# Mutation series in a minibinder against ATP12

Target, mitochondrial protein ATP12 from Saccharomycetales: MLARSYKLLTVRSTYRAISRTLASHSGSGFTSYDTNKKTETNRLEKSLSKFWEKVDVAPASGKPGYAVTLDKKSVKTPLGFELNVPENKKSLAYLLANEWRSLPSLQVKPHLLPLTSITARCIDLHEAQKTEDEEIKAKVGDLSTIKTLLLRYLDTDTMLVFSPKEDCDGLLRDEQEKCYRPIIADMEQFFAKFSEDGKPLKFTFLDCEKSGFASNFQTEETKKAVNKYLNSLSTWDLVCLENATLVSKSFLAGVAILRNADYNDKFIIDIEELSRLVNLETVIQTSIWGEVEDTHDVNRVDIKRNLSCASIVAFSSKD

Starting minibinder, 63 residues: SELTEEEAKRDLEYFERMFDAKKHVLNDELIEFTEEIIENAKKKSKEQAYQEFLDVLIEDNKK

The predicted pose of the binder on its target:
Amino acid sequence: MLARSYKLLTVRSTYRAISRTLASHSGSGFTSYDTNKKTETNRLEKSLSKFWEKVDVAPASGKPGYAVTLDKKSVKTPLGFELNVPENKKSLAYLLANEWRSLPSLQVKPHLLPLTSITARCIDLHEAQKTEDEEIKAKVGDLSTIKTLLLRYLDTDTMLVFSPKEDCDGLLRDEQEKCYRPIIADMEQFFAKFSEDGKPLKFTFLDCEKSGFASNFQTEETKKAVNKYLNSLSTWDLVCLENATLVSKSFLAGVAILRNADYNDKFIIDIEELSRLVNLETVIQTSIWGEVEDTHDVNRVDIKRNLSCASIVAFSSKD
Amino acid sequence: SELTEEEAKRDLEYFERMFDAKKHVLNDELIEFTEEIIENAKKKSKEQAYQEFLDVLIEDNKK
Repeated sequence: MLARSYKLLTVRSTYRAISRTLASHSGSGFTSYDTNKKTETNRLEKSLSKFWEKVDVAPASGKPGYAVTLDKKSVKTPLGFELNVPENKKSLAYLLANEWRSLPSLQVKPHLLPLTSITARCIDLHEAQKTEDEEIKAKVGDLSTIKTLLLRYLDTDTMLVFSPKEDCDGLLRDEQEKCYRPIIADMEQFFAKFSEDGKPLKFTFLDCEKSGFASNFQTEETKKAVNKYLNSLSTWDLVCLENATLVSKSFLAGVAILRNADYNDKFIIDIEELSRLVNLETVIQTSIWGEVEDTHDVNRVDIKRNLSCASIVAFSSKD
Repeated sequence: SELTEEEAKRDLEYFERMFDAKKHVLNDELIEFTEEIIENAKKKSKEQAYQEFLDVLIEDNKK
């Protein structure tokens, strides 16, 4: 069995969902809009164009929940399931509909459908737990492999790396000390609930002032506690954590998303601040030198949008 | 029975966290409506505030 990158799997899964949805549509009536960049787009790649007129939310077919429809045809997941949200996530259905309605007519591309991508993976991974079909399991991934990957992101977490004091006139290190230390301490207390006998946990981190060079690795005690936390998650929450972790390169940011969505948790952070913290080096460099590259701004907007989407899927209206 | 002041504050804070997540995918008109809902929600449960937000989304879907 070939090893798979979650980036590659995520892109293929989103593209397949688009393709299955388009195949179920009542025709391929491309509406070709002539925008300022249309000719260049046609030369660079063949892009899918929007050919539905109405996006609606409808009751799921013969079961609880809500479906999103394009001209009365349900959106499909990569595995071919209807994109149905649970009853306790009704606003997600309308936000999914808004995502499809807001697509530019020239571009129907996977990166423009992050809510759909996350929700479709939630559905497909959940359904894969119900079957013994090894082909289905190979397509969506194995829960153990997903959790192992997430633990690696904890070792490499950007919130666990502290810059040398000389970098950015000390402004980066000062901001890291101010913002990361309280989050780390809170997360250590949170994960202690999953340790053997509730023993205190300390994350290891890299202090680059001390030429801590190398790699950061968490202790076995910490890994066991974090693994117990991961095993307690629903499939939907695990997918939200996976998405937020991969987008931000920070496992702790992913956990912050889930904790912020938990009514009973006192942990609060808004998406703008979380997005800033996972990209702090760039943010501080911009404050000193001004905006130096457009790609930095685009990456920050993409991170914020994608963290928002993971958070949206994690919230429920029920108690 | 009516919510206690503590329960109402907790419900409003939770709704504000949920709105913070959603505002980054909403247009300016929907953001304005939702901010008005939050301003009026001092004594409402989170379920009531959520239903008002949902009603705004449903009406927008009709466009």

The site spans target helices carrying Ser91, Tyr94, Leu95, Ile312 and Phe315, plus a loop around Tyr263. Binder helix 1 lies along the loop and the Lys304 to Phe315 stretch, while helix 3 mainly covers the region around Tyr94.

All structures and binding effects here are model predictions, not experimental findings. Each candidate is built from and compared with the current lead, initially the starting design. Mutations are always in the binder.

## Candidate 1: histidine 24 to glutamine

Per the model, this mutation probably impairs recognition of the target severely. His24 rests against target Ile271, Lys304 and Ser308; with glutamine, the binder cannot be placed reliably. A flat ring may fill this spot better than a flexible amide. His24 stays.

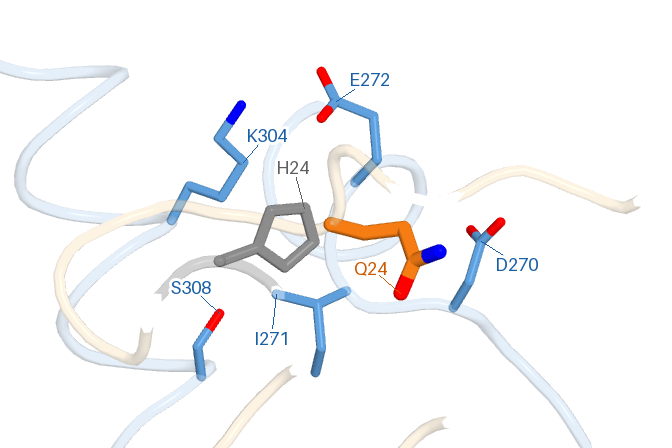
Histidine 24 to glutamine, overlaid on the lead's pose, with the old side chain gray, the new one orange, and target residues including Ile271, Lys304 and Ser308 blue. Throughout, dashed lines are the polar contacts of just the one model drawn; the discussion ignores those that don't recur across predictions.

## Candidate 2: arginine 17 to asparagine

Predicted binding after this mutation remains comparable. Arg17 hydrogen-bonds to the target backbone at Asn260, Asp262 and Asp265. The shorter asparagine makes no lasting contact, and the binder sits differently. The contacts do not explain why this costs so little. The lead is unchanged.

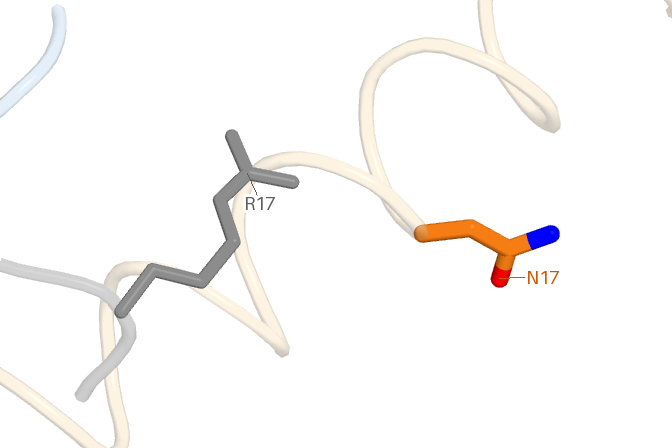
Arginine 17 to asparagine, with the old binder overlaid on the new pose and no target residue near enough to draw.

## Candidate 3: leucine 54 to alanine

According to the structural model, this mutation greatly decreases binding. Leu54 lies against target Lys90, Ser91 and Tyr94, and the alanine variant has no dependable placement. A methyl group is probably too small to cover that surface and anchor helix 3. Leu54 stays.

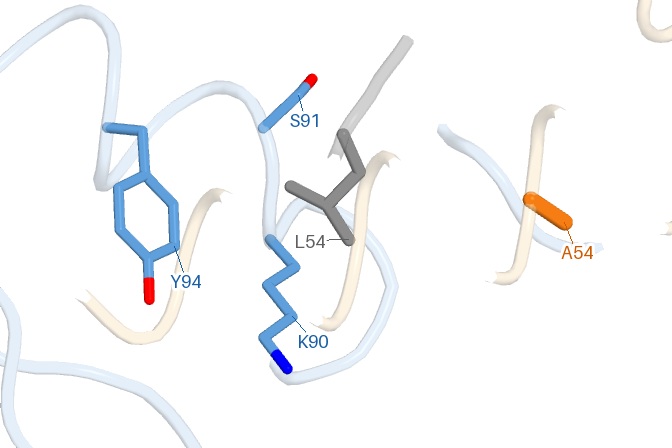
Leucine 54 to alanine, overlaid on the lead's pose beside target Lys90, Ser91 and Tyr94.

## Candidate 4: lysine 22 to leucine

This variant's predicted affinity is far higher than the current lead's. Both side chains meet target Leu95 and Ile312, so the likely difference is chemical: lysine brings a charge to a hydrophobic patch, whereas leucine can be buried without that penalty. Binder Ala21 loses contact with target Ser311. This candidate becomes the current lead.

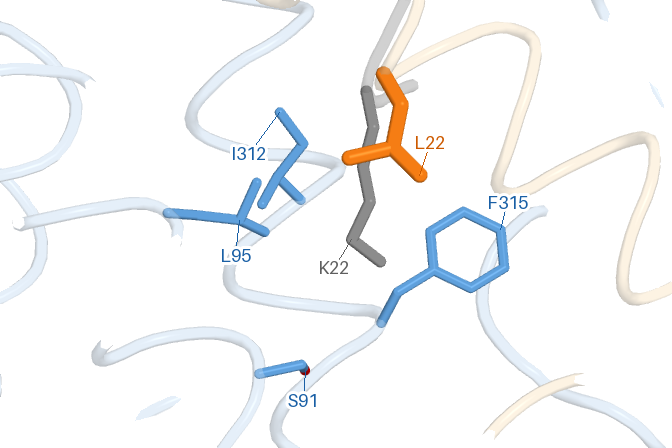
Lysine 22 to leucine among target Ser91, Leu95, Ile312 and Phe315.

## Candidate 5: histidine 24 to tryptophan

With tryptophan in this position, modelled affinity holds. The larger ring keeps target Ile271 and Lys304 and trades Ser308 for Glu272. Alongside the glutamine result, this suggests that an aromatic ring matters here but extra size adds little. The lead keeps His24.

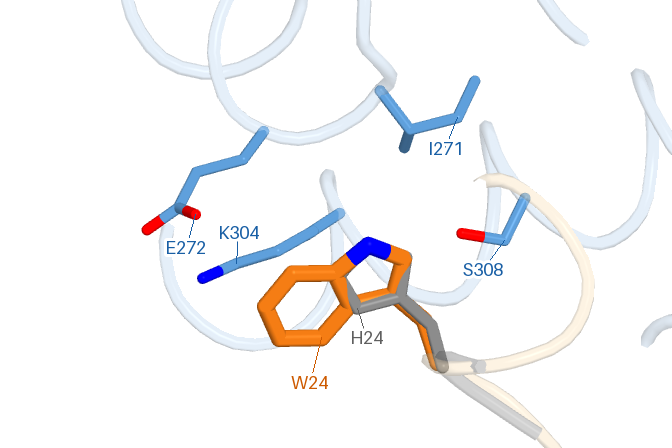
Histidine 24 to tryptophan near target Ile271, Glu272, Lys304 and Ser308.

## Candidate 6: aspartate 60 to isoleucine

This mutation is predicted to render the binder less potent at binding. Asp60 forms a salt bridge with target Arg101, while isoleucine finds no consistent partner. Losing the charge pair without gaining hydrophobic contact probably accounts for the drop. Asp60 stays.

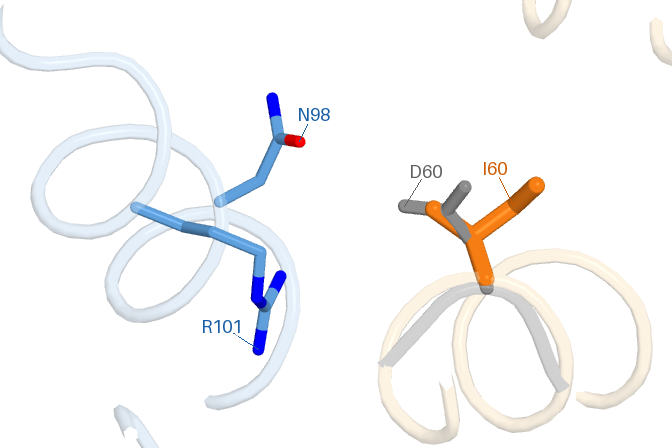
Aspartate 60 to isoleucine near target Asn98 and Arg101.

## Candidate 7: aspartate 11 to methionine, lysine 46 to tyrosine, leucine 57 to tryptophan

Per the model, these mutations together probably impair recognition severely. Met11 still touches target Tyr263 but lacks aspartate's hydrogen bond, and Tyr46 loses lysine's contact with that ring. Trp57 gives up leucine's hold on target Ser91, Tyr94 and Leu95.

The binder shifts, its Tyr14 gaining a hydrogen bond to the target backbone at Ser316 while its Tyr50 and Leu54 lose contacts. Tryptophan may be too bulky, but no single mutation can be blamed. None is kept.

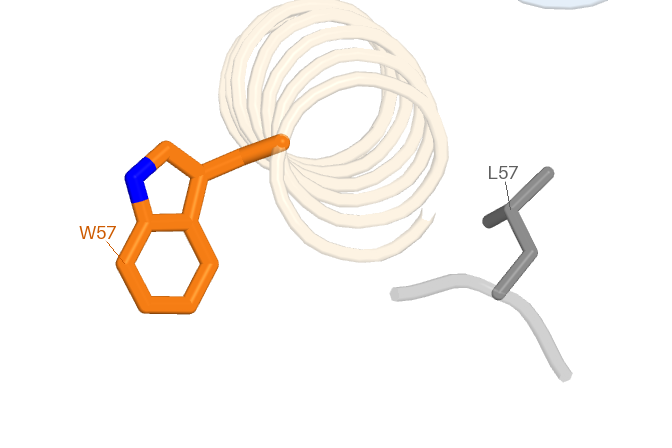
Leucine 57 to tryptophan, with the old binder overlaid on the new pose and no target residue near enough to draw.

## Candidate 8: tyrosine 50 to histidine

Predicted binding deteriorates after this mutation. Tyr50 leans on target Ser91 and hydrogen-bonds to its backbone and side chain; histidine retains only the side-chain bond. Binder Lys46 also loses target Tyr263. A smaller, more polar ring may suit this position less well. Histidine is not carried forward.

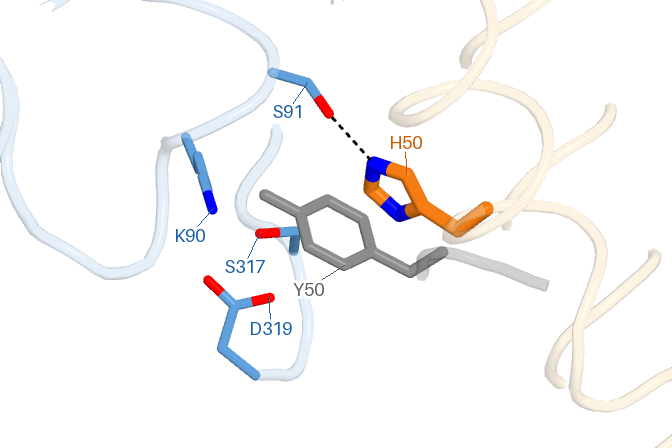
Tyrosine 50 to histidine near target Lys90, Ser91, Ser317 and Asp319.

## Candidate 9: valine 25 to alanine

According to the structural model, this mutation decreases binding. Val25 sits against target Ile312, whereas alanine only grazes Ser308, Cys309 and Ile312. Target Ser308 also gains a hydrogen bond with the backbone of binder Ala21 and loses contact with His24. Valine's branched carbons probably supply useful hydrophobic cover. Val25 stays.

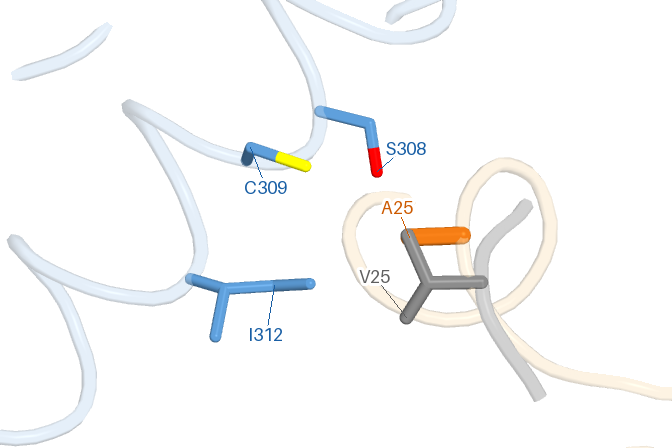
Valine 25 to alanine facing target Ser308, Cys309 and Ile312.

## Candidate 10: leucine 57 to phenylalanine

Computed affinity for this variant is far lower than for the current lead. Leucine fits against target Ser91, Tyr94 and Leu95, but phenylalanine leaves the binder's position uncertain. Since both are hydrophobic, the rigid ring's shape is the likely problem. Leu57 stays.

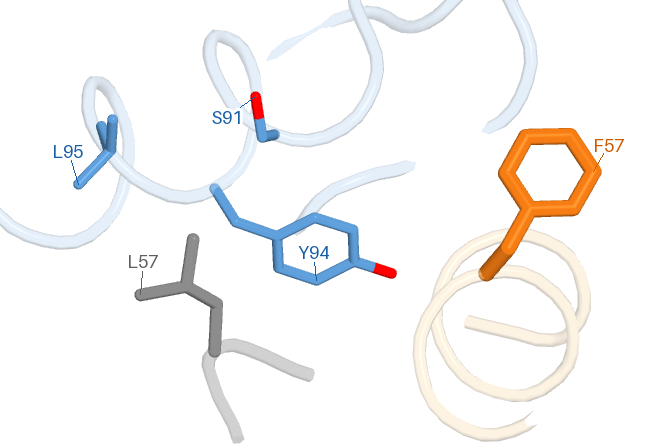
Leucine 57 to phenylalanine, overlaid on the lead's pose beside target Ser91, Tyr94 and Leu95.

## Candidate 11: methionine 18 to tyrosine

When tyrosine goes in here, predicted affinity rises. Met18 contacts target Phe315, and Tyr18 reaches Ile312 as well. Broader cover of this hydrophobic surface may contribute, though the contacts alone do not establish the cause. Binder Tyr50 meanwhile loses its packing and side-chain hydrogen bond with target Ser91, so these seem dispensable. This candidate, carrying Leu22 and Tyr18, becomes the current lead.

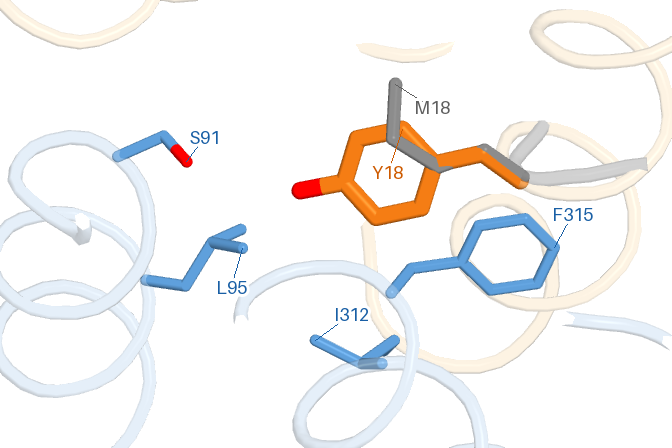
Methionine 18 to tyrosine among target Ser91, Leu95, Ile312 and Phe315.

## Candidate 12: phenylalanine 33 to leucine, alanine 49 to leucine, tyrosine 50 to phenylalanine

Together, these mutations render the binder more potent in modelled binding. Position 33, in helix 2, and position 49 have no persistent target contact before or after. Tyr50 only brushes target Phe315 and Asp319, and Phe50 only Phe315. The contacts do not explain the gain; better packing within the binder is possible, but no mutation can be credited separately. All three enter the current lead.

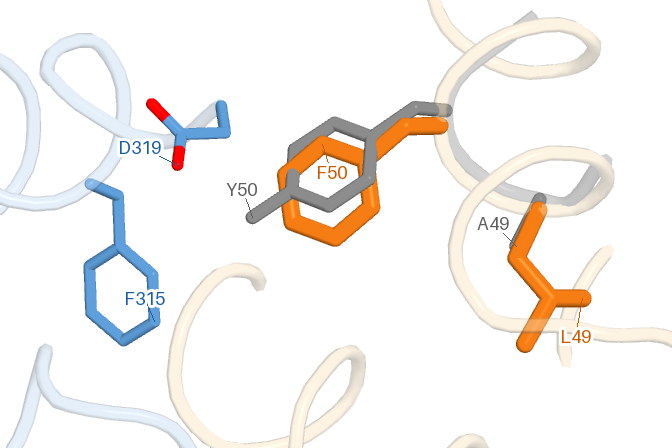
Tyrosine 50 to phenylalanine and alanine 49 to leucine, with target Phe315 and Asp319.

## Candidate 13: leucine 57 to methionine

Per the model, this mutation probably leaves recognition intact. Methionine keeps target Tyr94 and Leu95 and exchanges Ser91 for Asn98. Its flexible nonpolar chain presumably adapts to a space that aromatic rings fit poorly. The lead keeps Leu57.

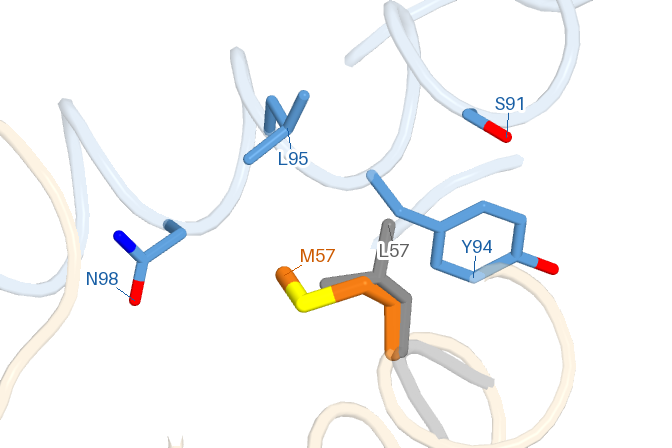
Leucine 57 to methionine beside target Ser91, Tyr94, Leu95 and Asn98.

## Candidate 14: arginine 17 to threonine

Expected binding remains comparable after this mutation. Threonine still touches target Asn260 and Phe315, but loses Ile268 and the hydrogen bond to the Asn260 backbone. Neighbours may compensate: binder Arg10 gains bonds to the target backbone at Asp262 and Asp265, and binder Glu13 picks up Ile268. As with asparagine, arginine appears replaceable, although the lead retains it.

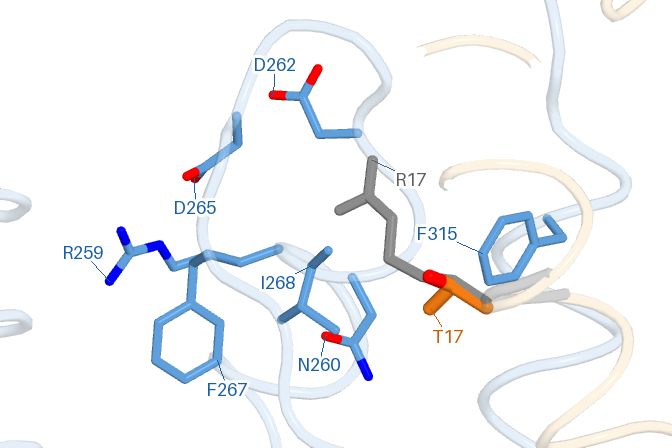
Arginine 17 to threonine near target Asn260, Asp262, Asp265, Ile268 and Phe315.

## Candidate 15: tyrosine 18 to valine

According to the structural model, this mutation leaves binding essentially unaffected. Valine keeps target Phe315 but not Ile312, and binder Arg17, Ala21 and Phe53 also lose contacts. Neither a ring nor the reach to Ile312 therefore seems necessary, leaving tyrosine's advantage over methionine unexplained. Tyr18 stays.

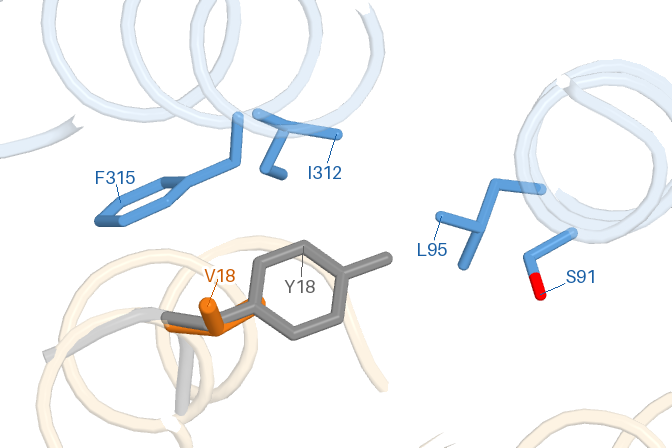
Tyrosine 18 to valine among target Ser91, Leu95, Ile312 and Phe315.

## Candidate 16: arginine 10 to lysine

This variant's predicted affinity is similar to the current lead's. Lysine still lies along target Tyr263 but lacks arginine's hydrogen bonds to that residue's backbone and to Asn264. Those bonds may add little because water can satisfy the same groups. Arg10 stays.

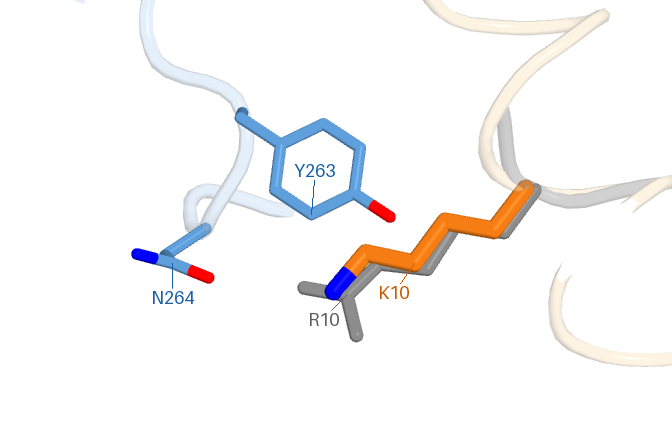
Arginine 10 to lysine beside target Tyr263 and Asn264.

## Candidate 17: aspartate 11 to glutamate

With glutamate in place, computed affinity holds. Both acids touch and hydrogen-bond to target Tyr263, so the extra methylene seems to be accommodated, although binder Arg10 loses its bond to target Asn264. Asp11 stays.

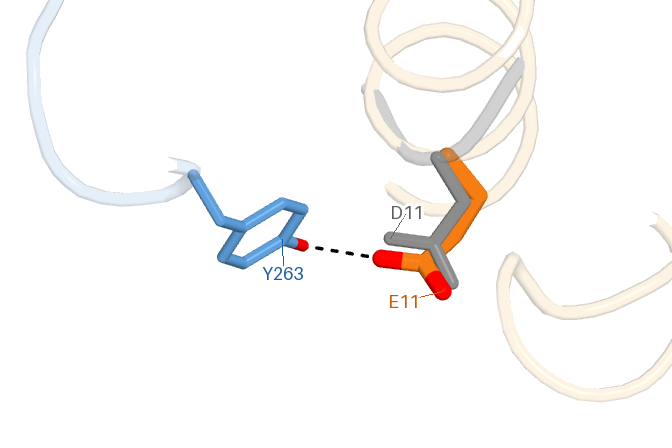
Aspartate 11 to glutamate beside target Tyr263.

## The resulting design

Candidate 12 is the best design overall and is predicted to bind far better than the start. It carries Tyr18, Leu22, Leu33, Leu49 and Phe50.

Final sequence: SELTEEEAKRDLEYFERYFDALKHVLNDELIELTEEIIENAKKKSKEQLFQEFLDVLIEDNKK

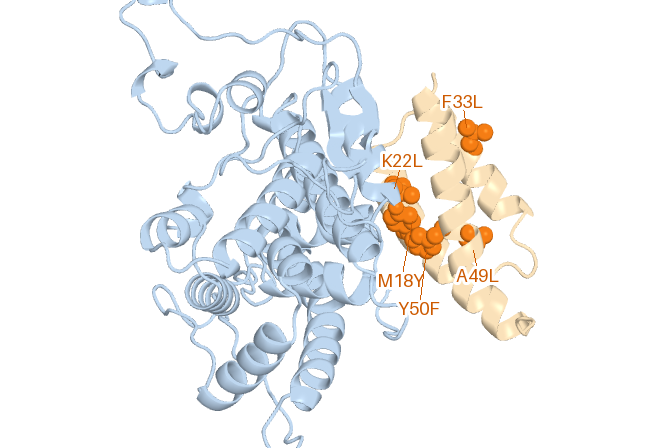
The final complex, with the target pale blue, the binder pale orange and side chains that differ from the start as orange spheres.

## What ATP12 wants from a binder

The predictions favor well-fitted hydrophobic side chains over target Tyr94, Leu95, Ile312 and Phe315. On binder helix 1, that means leucine at 22, valine at 25 and tyrosine or valine at 18, with histidine or tryptophan at 24 facing target Ile271 and Lys304. On helix 3, it means leucine at 54 and leucine or methionine at 57, supported by aspartate at 60 near target Arg101. Binder Leu33, Leu49 and Phe50 are favored as a set.

The side facing the target loop is more permissive, accepting lysine at 10, glutamate at 11, and asparagine or threonine at 17. The predictions argue against lysine at 22, glutamine at 24, shrinking 25 or 54 to alanine, histidine at 50, aromatic bulk at 57 and replacing the acid at 60 with isoleucine.